# Reading a nanobody interface, one replacement at a time

An aspartate in an exposed loop gives this target site its character: an acid that can accept hydrogen bonds and attract positive charge, with small alanines close by. The target is a thiol-disulfide oxidoreductase from Alphaproteobacteria, and the binder is a nanobody. Structures and binding effects alike are computed by a structure prediction model; nothing here is measured.

Target sequence: MTENNDTKTAVLYNASCPVCSYEINHYAQYSQNKALPIAFDDLNDSDKLAAWDIDPDTAARKLHVMKDGEVFAGIPAFIVLWQDMPRYRWLARLVGLPGVHWLACVVYDYVLAPLIYRWYMRRLRRGTA

Starting nanobody: QVQLQESGGGLVQPGGSLRLSCAASGLTFSIKSDGWFRQAPGKEREFVAMIGRRTGYTDYADSVKGRFTISRDNGKNTVYLQMDSLKPEDTAVYYCAAAFRRSRYYYNENVYDSWGQGTQVTVSS

The predicted pose of the binder on its target:
Amino acid sequence: MTENNDTKTAVLYNASCPVCSYEINHYAQYSQNKALPIAFDDLNDSDKLAAWDIDPDTAARKLHVMKDGEVFAGIPAFIVLWQDMPRYRWLARLVGLPGVHWLACVVYDYVLAPLIYRWYMRRLRRGTA
Amino acid sequence: QVQLQESGGGLVQPGGSLRLSCAASGLTFSIKSDGWFRQAPGKEREFVAMIGRRTGYTDYADSVKGRFTISRDNGKNTVYLQMDSLKPEDTAVYYCAAAFRRSRYYYNENVYDSWGQGTQVTVSS
């Protein structure tokens, strides 16, 4: 590993969850094509978890983004990620509006993230029971 | 401000064991992770191990995996490096380090904000 410490934005996502990874893989492709300094870490890769200092269950419940040594979860994490991608900065501004931000957080935290997590956990239990 | 003090170094025969300690004082709530580095004579300082303060996840350099164990005393702000099956190539000055920010590059010394003075470990053949 010869990379320097200039990359300050990283994304922790669940690559084993098709729903969880679908959008994030698109962002990873875009970032690679534009040579953006954004890293994408799979929470299932144990070599990556040490840097995040987050347990796997917490990591699987919501998207996490690290920027400048700080970790964000949920909609705040998406906003940080969108701000670093020129094509999606308008979306960060839109979702950052006070009314819109609150609604997005409520929908993501109380509806989308729990449903996706429960669906993912059921897949694991069915396959491993 | 965080101050770090290593202890526990010394002379040991090949195959022997040592346990290094690193006591942290000052604003220790600022510490996000702890690391150990070592520097052999004439060589650059290299990563040995790290431990995260929230979950206790660890990582090790390949050269020491399975032989060294990093751990932390929750109540005393002390980080330990248990070194087993020591080899002559492990001879170096060992430094503890503390990072105040999370980083994917914890193996790079530049991400650590506070350093101890170092303790000598010598493995004689």

Residues are counted sequentially along each chain, not by an antibody numbering scheme. The loop aspartate is the target's D53. In the starting design, binder residues R53, R54 and T55 in CDR2 all hydrogen-bond to it through their backbones. CDR3 covers the neighboring surface, where binder R104 forms a salt bridge with target D41. Each step below changes the parent sequence, meaning the best design so far.

## R54->H/R104->Y/N108->H

Problem: Is the R54->H/R104->Y/N108->H variant a stronger binder than the parent sequence?

Solution: No, it is predicted to be far weaker, so the parent sequence stays. In the parent, R104 lies against target A10, A39 and A51 and pairs with D41, while N108 has no steady contact. The variant has no reliable modelled pose, so its new contacts cannot be read. Losing the positive charge opposite D41 probably hurts, but three replacements arrive together.

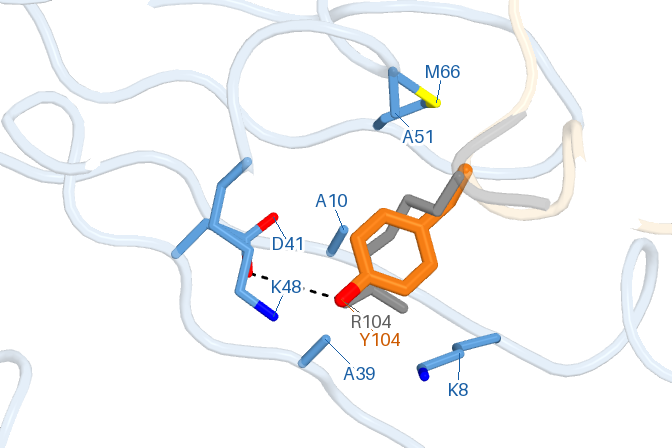
R104->Y in close-up, with the old side chain gray, the new one orange and target residues blue, including D41, K48 and A51. Dashes in these pictures mark polar contacts in a single prediction; the text goes by what most predictions agree on, which may be fewer bonds.

## Y57->R/Y105->N/Y107->W

Problem: Does Y57->R/Y105->N/Y107->W leave the binder holding the target better or worse than the parent sequence?

Solution: Better, by prediction, and the variant becomes the new parent. In CDR2, Y57 sits on target L49, A50, D55 and P56; R57 keeps all but D55 and adds a side-chain hydrogen bond to the backbone of I54. In CDR3, Y105 gives up N5 and T7 for a slight touch on E3, and position 107 loses M1. The unchanged R102 gains a salt bridge with D53. Arginine's added polar reach may help, though the step cannot separate the three replacements.

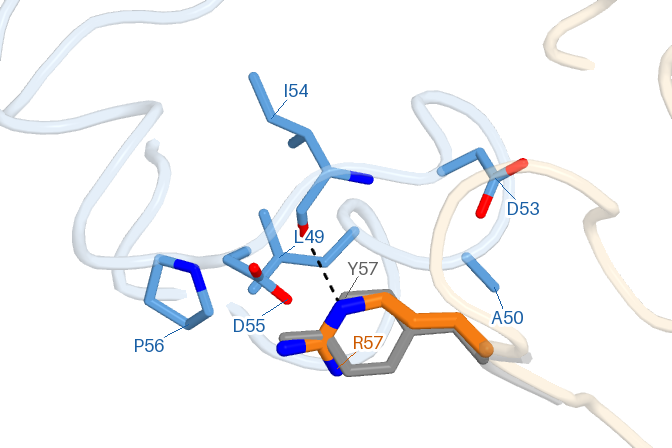
Y57->R beside target residues L49, A50, D53, I54, D55 and P56.

## G52->H/D59->N/N108->S

Problem: Where does the G52->H/D59->N/N108->S variant land relative to the parent sequence?

Solution: Far below it, by prediction, so the parent sequence is kept. Before the change, G52 only grazes target D53, D59 only grazes A50, and N108 touches nothing steadily. The variant yields no dependable pose. Such small starting contacts do not explain so large a drop, and the step does not show which replacement is responsible.

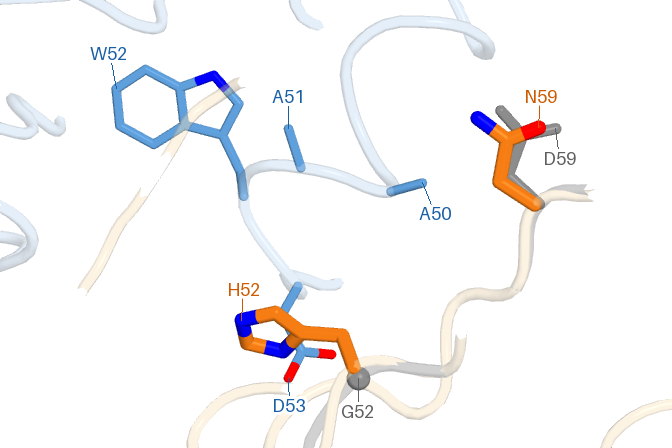
G52->H and D59->N, laid onto the earlier design's pose, near target residues A50, A51, W52 and D53.

## R102->Y

Problem: Would the R102->Y variant hurt the binder's grip on the target?

Solution: No, it is predicted to improve it, and Y102 is carried forward. R102 in CDR3 packs against target D53 and M66, pairs with D53 by charge, and shares a backbone-to-backbone hydrogen bond with G69. Y102 gives up the salt bridge but keeps the G69 bond and covers D53, M66, G69 and V71. An aromatic ring probably suits the apolar M66 and V71 better than a charged chain does.

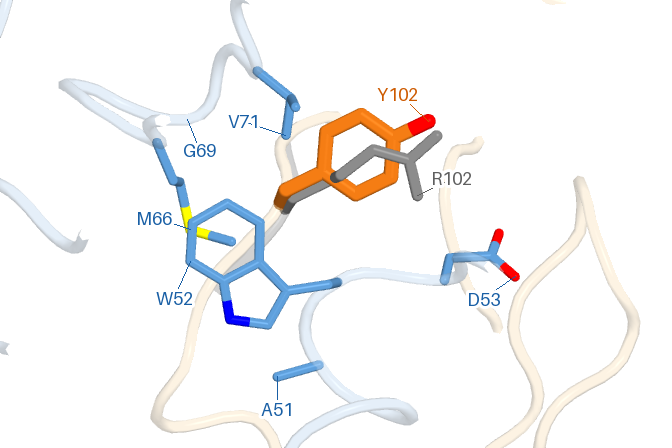
R102->Y among target residues A51, W52, D53, M66, G69 and V71.

## S103->A

Problem: Would the S103->A variant bind the target weaker than the parent sequence, or stronger?

Solution: Probably neither; the two are predicted to be roughly equal, and the parent sequence keeps S103. Serine and alanine alike only skim target A51 and M66. The side chains are close in size, and the hydroxyl makes no recorded hydrogen bond to the target, so little seems to be at stake.

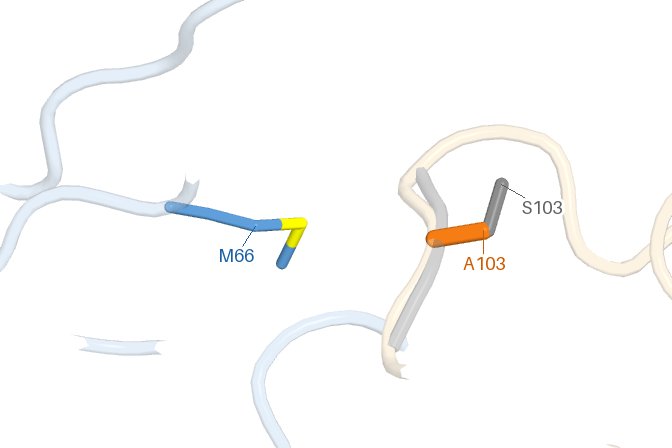
S103->A next to target residue M66.

## Y106->D

Problem: Is the Y106->D variant a stronger binder than the parent sequence?

Solution: No, it is predicted to be far weaker, and Y106 stays in the parent sequence. This CDR3 tyrosine rests on target A50 and A51; D106 has no steady contact. Elsewhere, R57 loses its packing on L49 and its hydrogen bond to I54's backbone. A small, charged side chain is likely a poor substitute for an aromatic ring against two alanines.

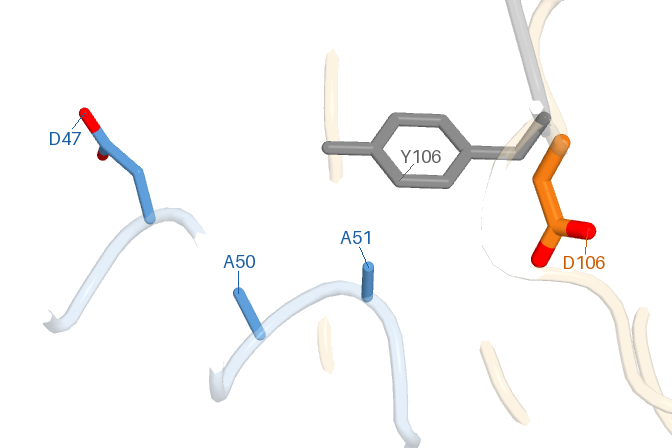
Y106->D near target residues D47, A50 and A51.

## Y102->K/Y106->K/W107->Y

Problem: Does Y102->K/Y106->K/W107->Y leave the binder holding the target better or worse than the parent sequence?

Solution: Much worse, by prediction, so the parent sequence is unchanged. K102 still reaches target M66 and V71 but loses D53 and its packing on G69. K106 keeps A51, loses A50, and gains a side-chain hydrogen bond to A51's backbone. W107 trades its contact with M1 for a faint one with D47. The loss of two aromatic rings over a largely apolar patch is a plausible cause, but the replacements are not tested apart.

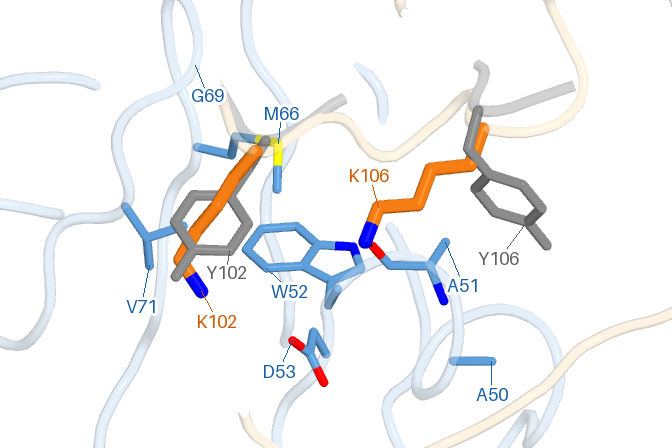
Y102->K and Y106->K around target residues A50, A51, W52, D53, M66, G69 and V71.

## R54->Y/T58->A/Y106->W

Problem: Where does the R54->Y/T58->A/Y106->W variant land relative to the parent sequence?

Solution: Far below it, by prediction; the parent sequence stands. Y54 keeps its backbone hydrogen bond to target D53 but loses the arginine side chain's bonds to the backbones of W52 and D53. It finds I54, H64 and V71 instead. W106 holds A51 and bonds to A50's backbone, while T58's light touch on A50 disappears. Losing arginine's polar contacts may matter, but the contacts gained leave the size of the drop only partly explained.

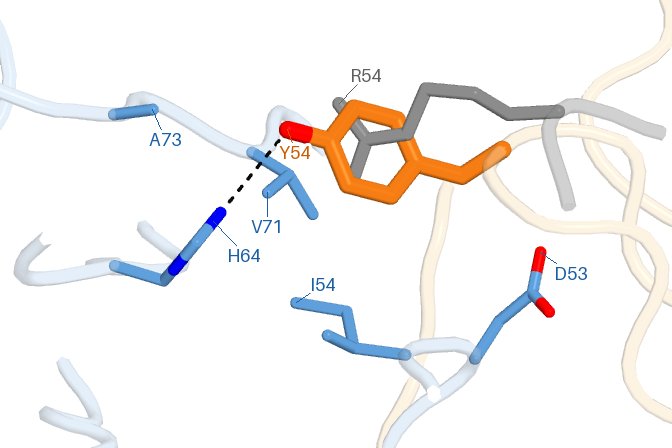
R54->Y, with the old binder laid onto the new pose, near target residues D53, I54, H64, V71 and A73.

## R57->Y/T58->R/R101->L

Problem: Would the R57->Y/T58->R/R101->L variant hurt the binder's grip on the target?

Solution: Yes, it is predicted to weaken binding greatly, and the parent sequence remains. Y57 still covers target L49 and A50 but loses the hydrogen bond to I54's backbone. R58 has no steady contact. L101 stays on G69 without arginine's bond to the backbone of D68, since leucine's side chain cannot hydrogen-bond. Fewer polar contacts may explain the result, with no single replacement identifiable as the cause.

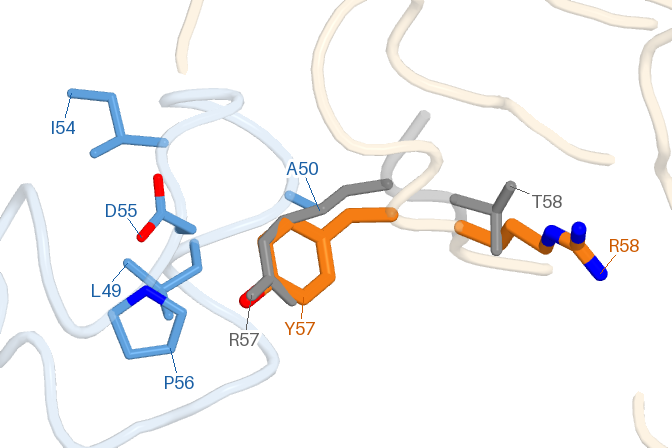
R57->Y and T58->R by target residues L49, A50, I54, D55 and P56.

## G52->W/D59->N/W107->Y

Problem: Would the G52->W/D59->N/W107->Y variant bind the target weaker than the parent sequence, or stronger?

Solution: Stronger, by prediction, and all three replacements enter the parent sequence. The binder's W52 packs on target A51, W52 and D53, and its side chain bonds to A50's backbone. N59 also packs on A50 and bonds to its backbone, while Y107 lets go of M1. R57 gains bonds to the backbones of L49 and W52, though R53 loses its backbone bond to D53. A large aromatic side chain where glycine had none likely adds contact, but the credit is shared for now.

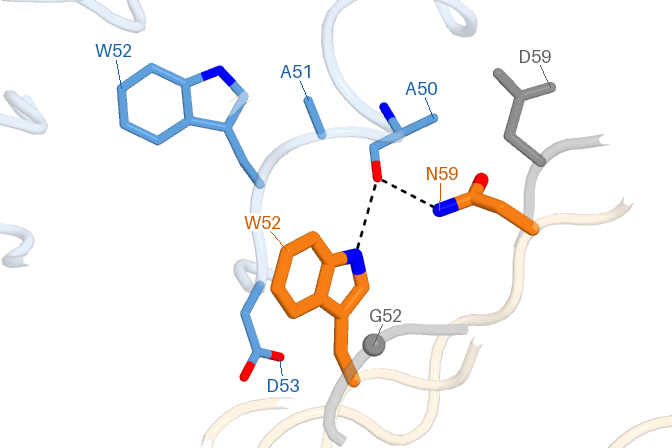
G52->W and D59->N facing target residues A50, A51, W52 and D53.

## T55->Q/R101->K/S103->G

Problem: Is the T55->Q/R101->K/S103->G variant a stronger binder than the parent sequence?

Solution: No, it is predicted to be weaker, so the parent sequence is retained. Q55 keeps its backbone hydrogen bond to target D53 and its packing on D53, I54 and D55, but loses threonine's side-chain bond to D53. K101 still lies on G69, and G103 drops a slight touch on N4. Y102 also loses its bond to D53. Fewer polar contacts with D53 may contribute, though the replacements are not separated.

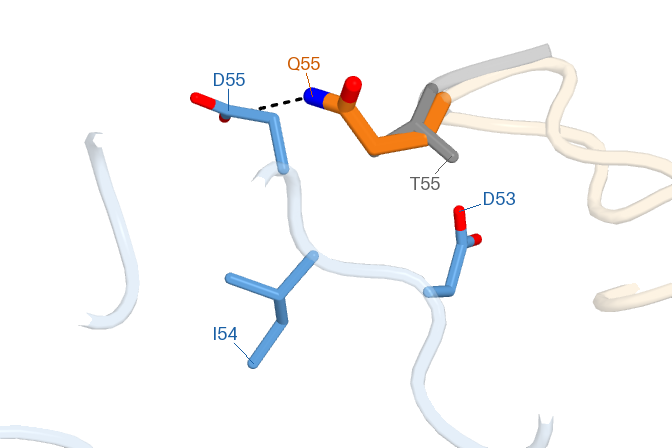
T55->Q against target residues D53, I54 and D55.

## Y102->S/R104->K/N110->D

Problem: Does Y102->S/R104->K/N110->D leave the binder holding the target better or worse than the parent sequence?

Solution: Much worse, by prediction; the parent sequence carries on. S102 keeps target M66 and the backbone bond with G69 but loses D53 and V71. K104 preserves the salt bridge with D41 yet gives up A10, M66 and a hydrogen bond to T7. Position 110 has no steady contact either way, and the whole pose shifts. Serine's small size probably leaves apolar surface uncovered, but the blame cannot be divided.

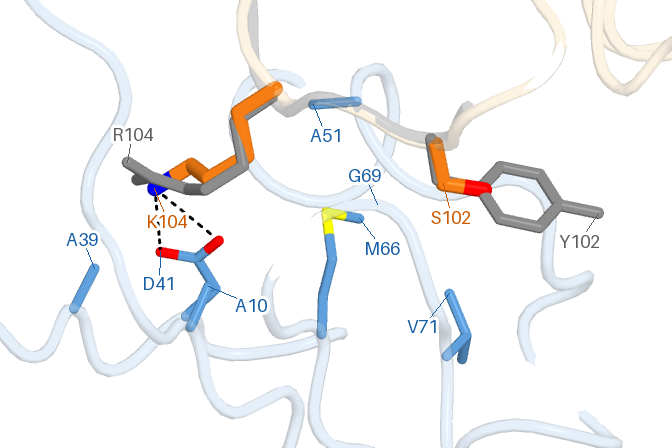
Y102->S and R104->K near target residues A10, A39, D41, A51, M66, G69 and V71.

## W52->G

Problem: Where does the W52->G variant land relative to the parent sequence?

Solution: Below it, by prediction, so W52 stays. G52 merely brushes target D53, giving up A51, W52 and the bond to A50's backbone. R53 regains its backbone bond to D53, and M50 now meets A50, but R57 loses its bonds to the backbones of L49 and W52. Glycine has no side chain to fill the space, the likeliest reason. Tested alone, this change supports tryptophan's own contribution.

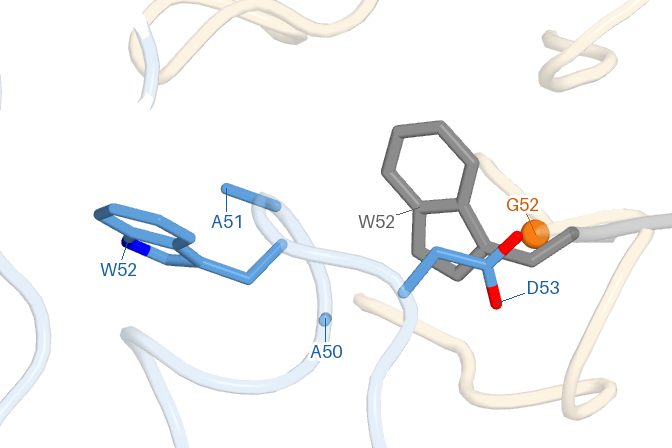
W52->G by target residues A50, A51, W52 and D53.

## R57->S

Problem: Would the R57->S variant hurt the binder's grip on the target?

Solution: Yes, it is predicted to weaken binding greatly, and R57 is kept. The arginine packs on target L49 and bonds to the backbones of L49, W52 and I54. With serine, no trustworthy pose emerges. Serine is probably too short to replace those contacts, and here no other replacement clouds the reading.

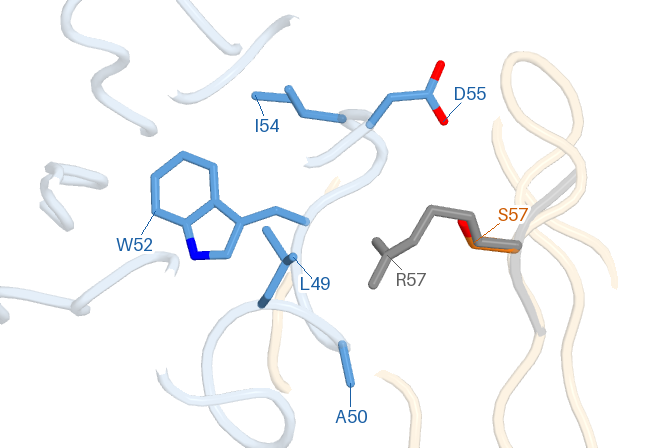
R57->S, laid onto the earlier design's pose, near target residues L49, A50, W52, I54 and D55.

## W52->G/R54->K/R57->L

Problem: Would the W52->G/R54->K/R57->L variant bind the target weaker than the parent sequence, or stronger?

Solution: Weaker, by prediction, and the parent sequence is unchanged. G52 again only grazes target D53. K54 keeps its backbone bond to D53 but not the side-chain one. L57 covers L49 and A50 without any hydrogen bond. N105 gains a bond to E3, which does not make up the difference. Lost polar contacts and lost aromatic surface probably both count, in unknown shares.

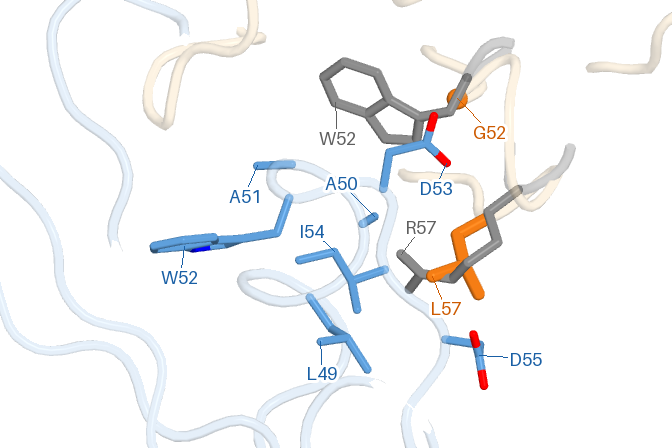
W52->G and R57->L around target residues L49, A50, A51, W52, D53, I54 and D55.

## The best design

The best prediction belongs to the parent sequence created by G52->W/D59->N/W107->Y, modelled as far stronger than the start. It also carries R57, Y102 and N105, while position 107 is back to its original tyrosine.

Final nanobody: QVQLQESGGGLVQPGGSLRLSCAASGLTFSIKSDGWFRQAPGKEREFVAMIWRRTGRTNYADSVKGRFTISRDNGKNTVYLQMDSLKPEDTAVYYCAAAFRYSRNYYNENVYDSWGQGTQVTVSS

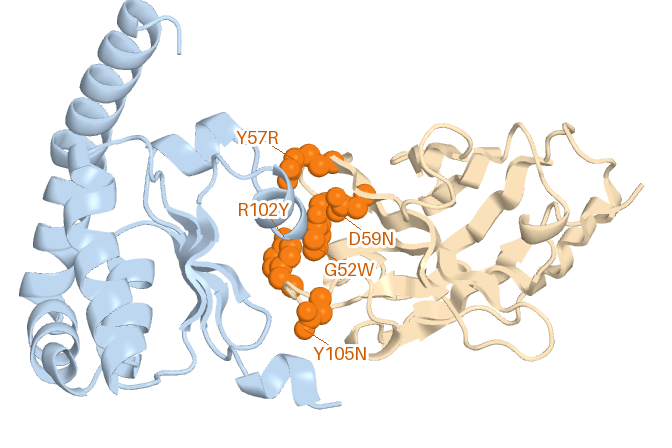
The whole final complex, with the target pale blue, the binder pale orange and side chains that differ from the start shown as orange spheres.

## What this target wants from a binder

Around target D53, the predictions favor a CDR2 that offers backbone hydrogen bonds and polar side chains. Position 57 wants a long arginine that reaches the loop's backbone; serine fails there alone, and tyrosine and leucine fare poorly in groups. Position 52 favors tryptophan over glycine. Arginine at 54 and threonine at 55 look worth keeping, and asparagine at 59 is promising, but none of these three is tested alone.

In CDR3, position 102 favors tyrosine over arginine beside target M66 and V71. Position 106 also favors tyrosine, on A50 and A51: aspartate does badly alone, and lysine and even tryptophan sit in losing groups. Arginine at 104 suits the acidic D41, though its replacements are never isolated. Position 103 tolerates alanine.

Above all, the predictions advise against putting an acid at 106, shortening 57 or emptying 52.